The target was a bacterial cupin type-2 domain-containing protein: MIVRQAEVVPFDFYGLEIRDYTARQEGSSSVAEIIVPGGAGHPEAWSKRSDKYYYLISGQILFNIDGDPITLNAGDLCVIKKGQHFSYSNNSVEPARMILVHTPSFDLESEVIMEYKA

The starting binder was a nanobody: QVQLQESGGGLVQAGGSLRLSCAASGYTDGIVVMGWYRQAPGKEREFVAAISTGGSTAYADSVKGRFTISRDNAKNTVYLQMNSLKPEDTAVYYCAALDLRRGKYDYWGQGTQVTVSS

The two are predicted to dock like this:
Amino acid sequence: MIVRQAEVVPFDFYGLEIRDYTARQEGSSSVAEIIVPGGAGHPEAWSKRSDKYYYLISGQILFNIDGDPITLNAGDLCVIKKGQHFSYSNNSVEPARMILVHTPSFDLESEVIMEYKA
Amino acid sequence: QVQLQESGGGLVQAGGSLRLSCAASGYTDGIVVMGWYRQAPGKEREFVAAISTGGSTAYADSVKGRFTISRDNAKNTVYLQMNSLKPEDTAVYYCAALDLRRGKYDYWGQGTQVTVSS
Repeated sequence: MIVRQAEVVPFDFYGLEIRDYTARQEGSSSVAEIIVPGGAGHPEAWSKRSDKYYYLISGQILFNIDGDPITLNAGDLCVIKKGQHFSYSNNSVEPARMILVHTPSFDLESEVIMEYKA
Repeated sequence: QVQLQESGGGLVQAGGSLRLSCAASGYTDGIVVMGWYRQAPGKEREFVAAISTGGSTAYADSVKGRFTISRDNAKNTVYLQMNSLKPEDTAVYYCAALDLRRGKYDYWGQGTQVTVSS
């Protein structure tokens, strides 16, 4: 089965542009592409259910994982285990592009978002 | 739960136009994408068009330039304007919704028949 990018409409989540490639299929994992505009980021959150794998295609992202700041560069993979608190920001003017994998698959009711103000 | 109700199908001559509507009701605050799929007899259901709550759109190659998707956020309704209709557009058209908040990504309507006569 092929999911064509042209058939995946992006939607907004906290200023992030998300293409959810697996939203309409059942499976053990979820795959999305995320565009992070300059100055945008993800609020502090953690998952009750899933490990998250962020692969950075282009740009640079500053992650904070359980209080530790970590810079992700293009070609790097960031692994956030179930229960770990994370946030991230794009502190440059250029957009960043990432692939996000959840395993087990994404479930919004299992996500805890802390509404963290920058 | 979300209920989707299609309307606007019918019989039209080739070259003609139809406008489909899909109204979403129930617990709709988690819907991020709405769109249209179609199924002709003996064929698999195929993507037609989708629109996000932010207005981003996607179209199948077979309908680009002929079909336009739009939405009325106040009514939770999406519209599919179908112009320059061809006999191969004959199908049952289904409305679909992606809902991130309830862990359900595929709500489907009952379908509306579009028949294009040559």

Residues are numbered sequentially along each chain, not by an antibody scheme. All structures and changes in binding were predicted, and none was measured.

The site on the target included Glu7 in a helix, Val9 and Pro10 in a loop, Phe11 in a strand, the loop bearing Ala23 and Arg24, and the helical Leu108. The nanobody's CDR1 and CDR2 covered the stretch from Val9 to Phe11, while its framework met Glu7 and Arg24. CDR3 reached Phe11, Ala23 and Leu108, and its Asp106 formed a salt bridge with the target's Arg24. Each variant was made from, and compared with, the best design so far, called the template.

## Variant 1: T57A

With T57A in place, predicted binding was about the same as for the template. Thr57, in CDR2, only grazed the target's Val9, and alanine did likewise. The threonine's hydroxyl and methyl groups apparently contributed little. The starting design remained the template.

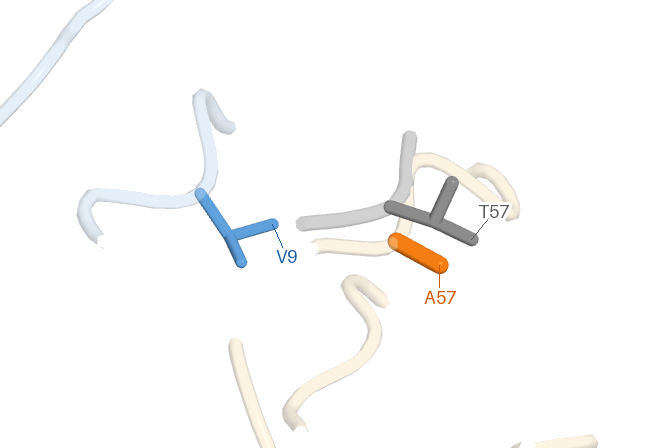
T57A beside the target's Val9, with the old side chain in gray, the new one in orange and target residues in blue. Each close-up shows one of several predicted models, with close polar atoms joined by dashes; only those that persist from model to model count as bonds in the text.

## Variant 2: K104I

Computationally, the binder carrying K104I bound better than the template. Lys104, in CDR3, had no stable contact, whereas isoleucine rested against the target's Ala23 and Glu26. The binder's Leu98 also gained contact with Phe11, and its Arg102 formed a salt bridge with Glu26. A branched hydrocarbon in place of a flexible, charged chain may have helped seat the whole loop. This variant became the template.

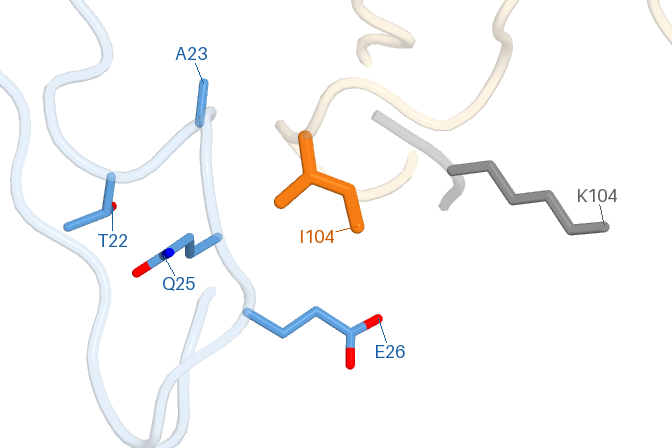
K104I with the target's Thr22, Ala23, Gln25 and Glu26, the old binder laid onto the new pose.

## Variant 3: R102N

The R102N variant's modelled engagement with the target weakened. Arg102, in CDR3, had paired with the target's Glu26, but the shorter, neutral asparagine merely brushed Phe106 and Asp107. A new contact between the binder's Tyr105 and the target's Arg24 apparently could not make up for the lost salt bridge.

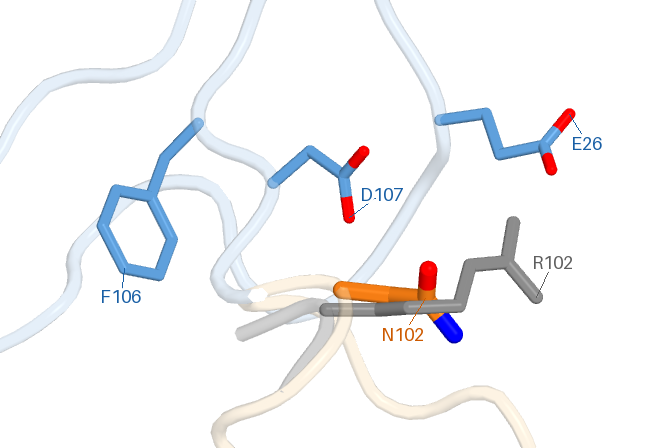
R102N with the target's Glu26, Phe106 and Asp107.

## Variant 4: A58M

On this prediction, A58M made binding far weaker. Ala58, in CDR2, had sat against the target's Glu7, and with methionine the complex could not be modelled with confidence. A long side chain probably had no room where a single methyl group already met the target.

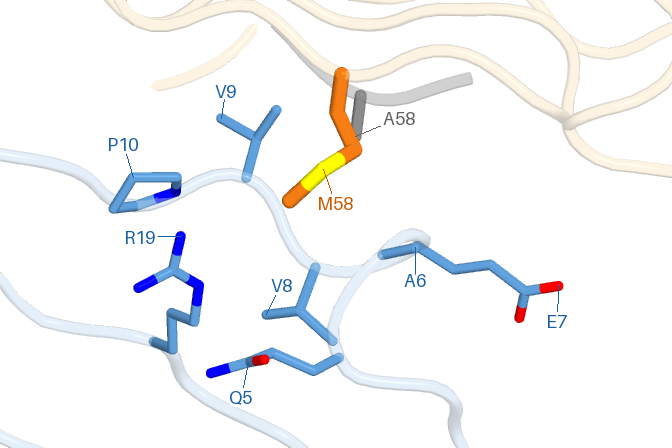
A58M with the target's Gln5 through Pro10 and Arg19.

## Variant 5: V32E

When the binder underwent V32E, its complex was predicted to form much less readily. Val32, in CDR1, had lain against the target's Phe11, and the variant yielded no reliable binding arrangement. Glutamate is costly to remove from water, so it was probably a poor substitute for valine beside an aromatic ring.

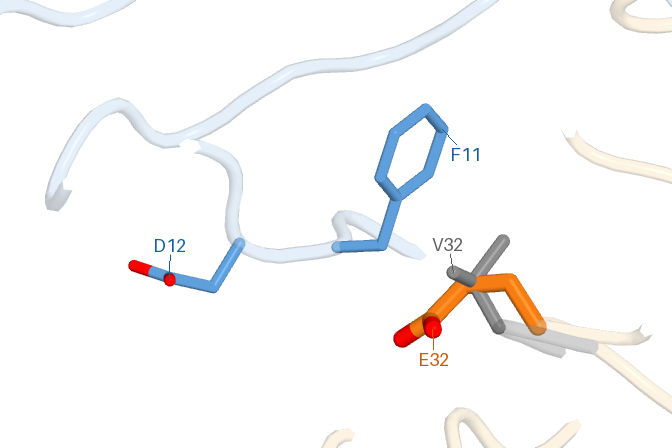
V32E with the target's Phe11 and Asp12.

## Variant 6: L98Y

As far as predicted binding went, L98Y was beneficial. Leu98, in CDR3, had touched the target's Phe11 and Ala23. Tyrosine kept both contacts and also reached Asp20, forming a hydrogen bond with it. A nonpolar ring tipped by a hydroxyl seemed well matched to this mixed surface, even though the binder's Leu100 lost contact with the target's Leu108. The template now carried K104I and L98Y.

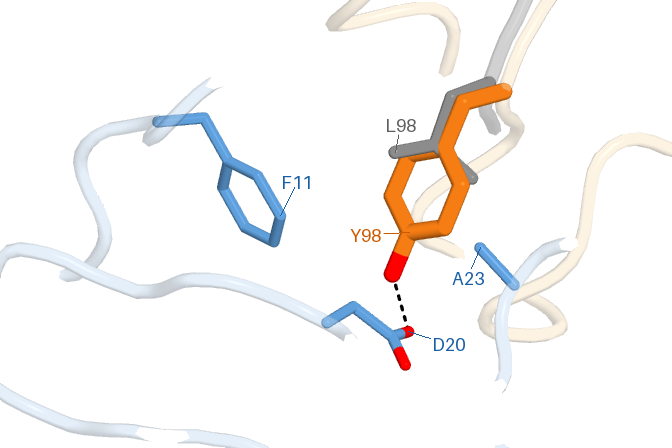
L98Y with the target's Phe11, Asp20 and Ala23.

## Variant 7: G103N

With G103N in place, computed binding was far weaker than for the template. Gly103, in CDR3, had lightly touched the target's Asp20, Thr22, Ala23 and Phe106. Asparagine pressed against Phe106, but the binder's Arg101 lost a backbone-to-backbone hydrogen bond that it made with the target's Leu108 in the template. The loop may have needed glycine's small size or backbone freedom to lie close to the surface.

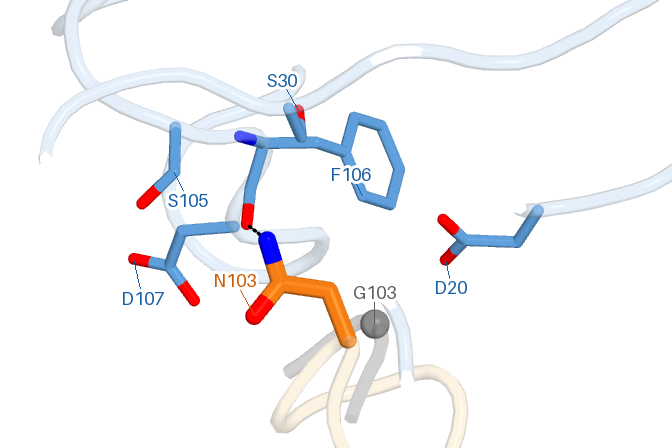
G103N with the target's Asp20, Ser30, Ser105, Phe106 and Asp107.

## Variant 8: R101L

Computationally, the R101L binder compared unfavorably with the template. Leucine at this CDR3 position preserved both the packing and the backbone hydrogen bond with the target's Leu108, and the binder's Leu100 regained contact with that residue. The contacts therefore did not explain the decline, although arginine's positive charge may have suited this acidic part of the target.

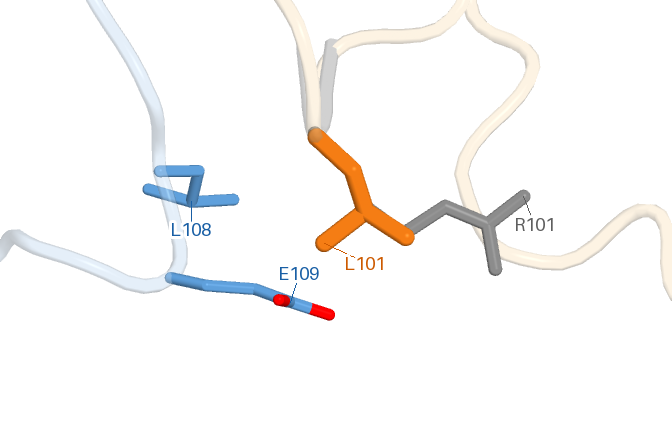
R101L with the target's Leu108 and Glu109.

## Variant 9: R102I

The R102I variant's engagement with the target was predicted to fade. Isoleucine could not reproduce the salt bridge from Arg102 to the target's Glu26 and only skimmed Phe106. A polar and a nonpolar replacement had now both fallen short, suggesting that arginine's charge and reach were what mattered.

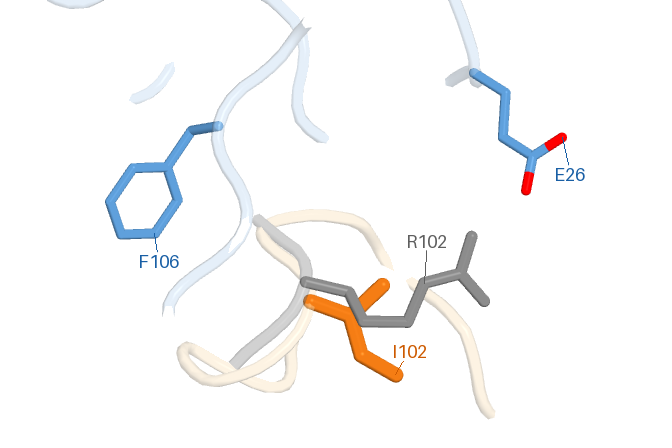
R102I with the target's Glu26 and Phe106.

## Variant 10: S56G

By this prediction, S56G weakened binding. Ser56, in CDR2, had rested on the target's Pro10, whereas glycine made only a glancing contact with Val9. Removing the side chain gave up a small patch of packing and may also have loosened the loop.

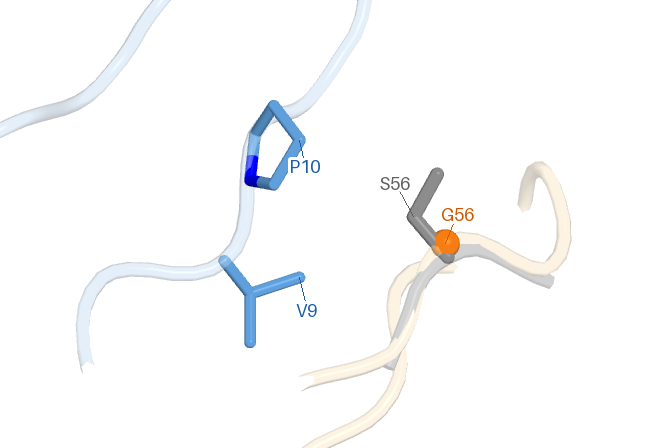
S56G with the target's Val9 and Pro10.

## Variant 11: S52I

After S52I, the complex was expected to form far less readily. Ser52, in CDR2, had been in faint contact with the target's Val9 and Pro10, and isoleucine left no dependable model of the complex. Although those neighbors were nonpolar, a bulky, branched side chain may not have fitted the space that serine occupied.

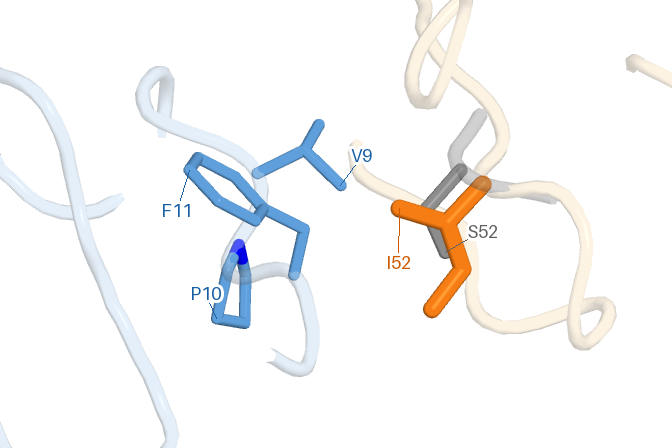
S52I with the target's Val9, Pro10 and Phe11.

## Variant 12: Y98V

For predicted binding, Y98V was highly detrimental. Tyr98 had spanned the target's Phe11, Asp20 and Ala23, and with valine no convincing bound structure emerged. Valine could not supply the hydrogen bond to Asp20, and, being shorter even than the original leucine, it probably left the space underfilled.

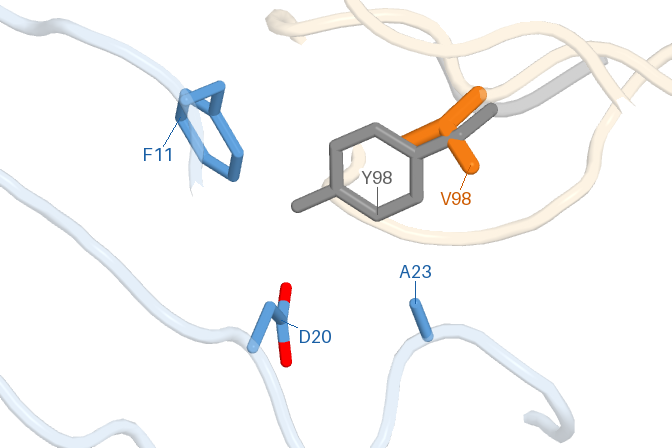
Y98V with the target's Phe11, Asp20 and Ala23.

## Variant 13: G103Y

With G103Y in place, modelled binding was much weaker than for the template. Tyrosine traded glycine's light contacts for packing against the target's Ser105. The binder's Arg101 lost both its hydrogen bond and its packing with Leu108, and its Val33 lost Phe11. As with asparagine, an added side chain seemed to displace contacts worth more than the one it made.

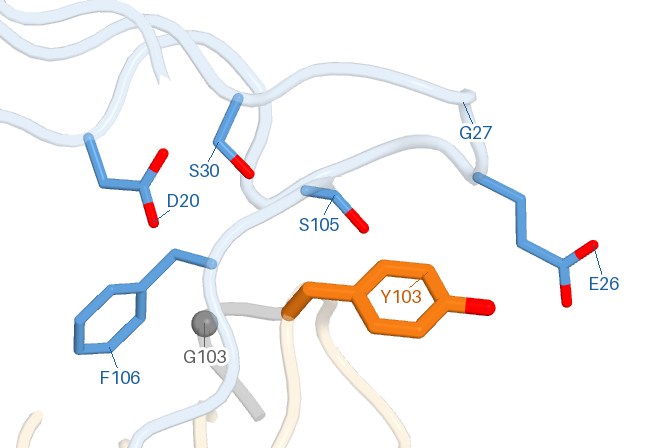
G103Y with the target's Asp20, Glu26, Gly27, Ser30, Ser105 and Phe106.

## Variant 14: I104W

Computationally, the binder carrying I104W bound less well than the template, in which Ile104 lay against the target's Gln25 and Glu26. Tryptophan retained only Gln25, and the backbone hydrogen bond from the binder's Arg101 to Leu108 disappeared. The broad ring system probably shifted CDR3, indicating that size mattered here as well as hydrophobicity.

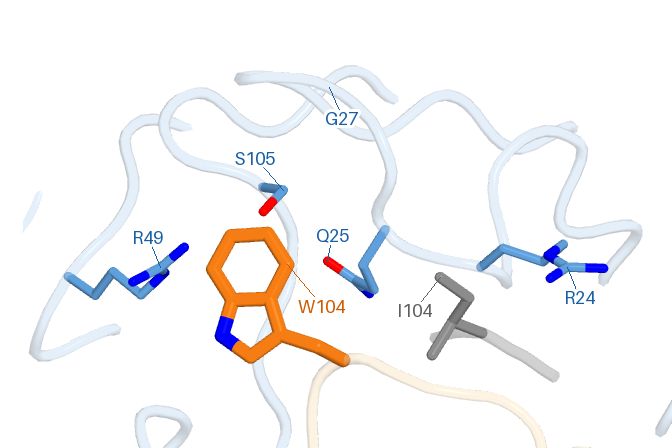
I104W with the target's Arg24, Gln25, Gly27, Arg49 and Ser105, the old binder laid onto the new pose.

## Variant 15: L100S

The L100S variant's computed engagement with the target declined. Leu100, in CDR3, had bridged the target's Phe11 and Phe13, but serine reached only Phe11. A small polar side chain presumably buried less of this aromatic patch than leucine did.

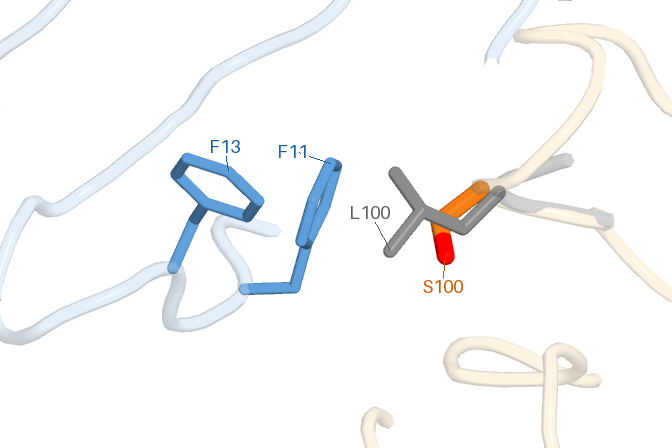
L100S with the target's Phe11 and Phe13.

## Variant 16: S52G

According to the prediction, S52G made binding far weaker. Serine had grazed the target's Val9 and Pro10, and glycine grazed Val9 alone, a difference too small to explain the result. Since both enlarging and removing the side chain were costly, Ser52 may have helped to hold CDR2 in shape.

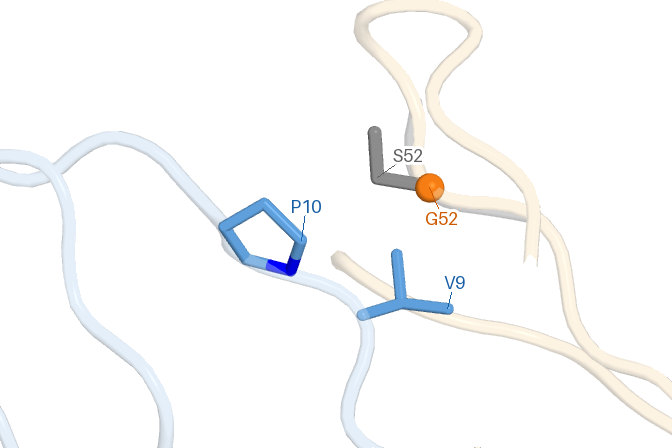
S52G with the target's Val9 and Pro10.

## Variant 17: V33I

When the binder underwent V33I, its complex was predicted to form more readily. Val33, in CDR1, had contacted the target's Val9 and Phe11, whereas isoleucine contacted only Val9. The extra carbon may have given a snugger nonpolar fit, but the contacts alone did not account for the gain. V33I joined K104I and L98Y in the template.

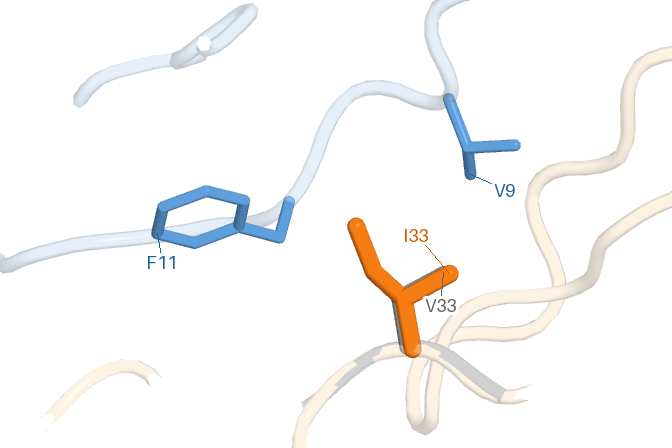
V33I with the target's Val9 and Phe11.

## Variant 18: Y98Q

In terms of predicted binding, Y98Q was very damaging. Glutamine kept the target's Ala23 but lost Phe11 and Asp20, including the hydrogen bond. Elsewhere in CDR3, Arg102 lost its salt bridge to Glu26, Ile104 lost Gln25 and Tyr105 lost its packing against Ala23, while Leu100 gained Leu108. Polarity alone was evidently not enough, and the tyrosine ring may have braced the surrounding loop.

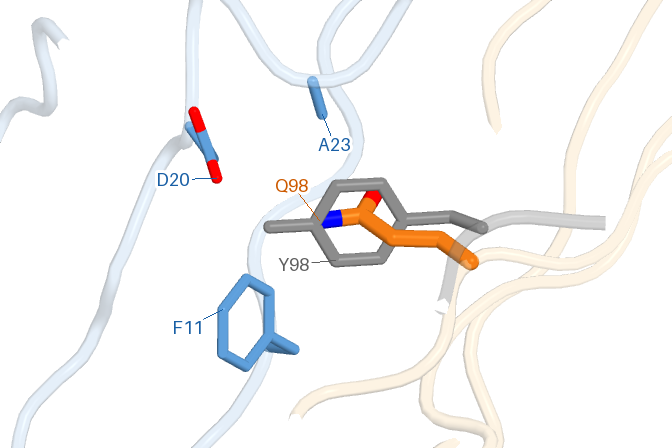
Y98Q with the target's Phe11, Asp20 and Ala23.

## Variant 19: A58G

With A58G in place, predicted binding was comparable to that of the template, which was retained. Ala58 had lain against the target's Glu7 and Val9, while glycine only brushed Ala6 and Val9. Taken together with the methionine variant, this suggested that staying small mattered more here than the methyl group's contacts.

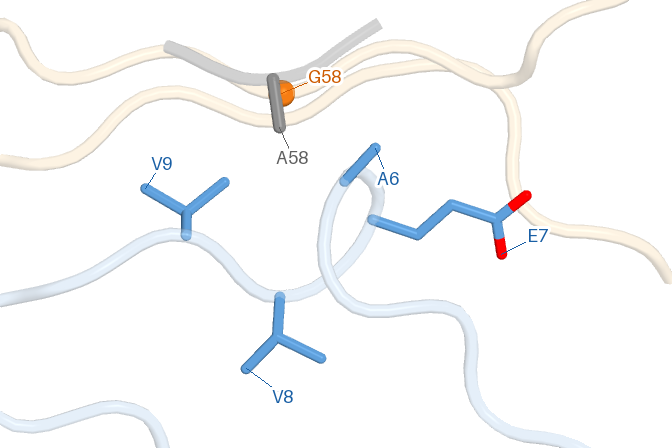
A58G with the target's Ala6, Glu7, Val8 and Val9.

## The resulting design

The best design combined V33I, L98Y and K104I: QVQLQESGGGLVQAGGSLRLSCAASGYTDGIVIMGWYRQAPGKEREFVAAISTGGSTAYADSVKGRFTISRDNAKNTVYLQMNSLKPEDTAVYYCAAYDLRRGIYDYWGQGTQVTVSS

It was predicted to bind far better than the starting nanobody, although confidence in its modelled interface was only moderate.

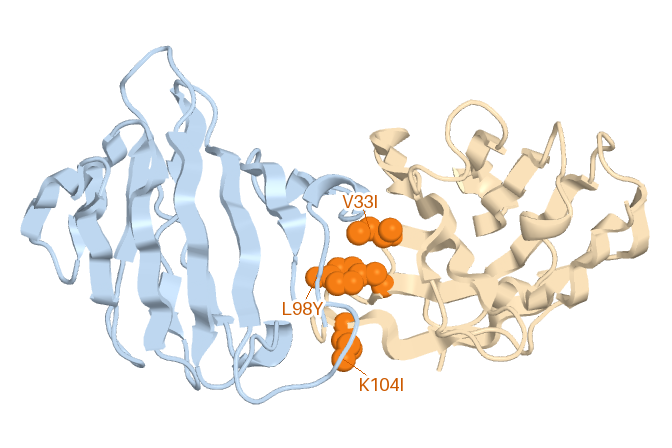
The whole final complex, with the target in pale blue, the binder in pale orange and the side chains that differ from the start as orange spheres.

For this target, the predictions favored nonpolar side chains over the strip formed by its Val9, Phe11 and Phe13, supplied by the binder's Ile33, Val32 and Leu100. They favored tyrosine at binder position 98, where one residue could cover Phe11 and Ala23 and hydrogen-bond to Asp20. Near the target's Glu26, they preferred arginine at position 102 for a salt bridge and a medium-sized hydrophobic residue, isoleucine, at 104. Arginine was also preferred to leucine at 101, whose backbone bonded to the target's Leu108. The framework residues Tyr37 and Phe47 met Arg24 and Glu7, and Tyr105 formed a backbone hydrogen bond with Ala23, but these positions were not varied.

The small residues mattered too: the predictions favored glycine at binder position 103, serine at 52 and 56, and alanine or glycine at 58. They argued against added bulk at 52, 58, 103 and 104, a negative charge at 32, smaller side chains at 98 and 100, and loss of the positive charge at 102.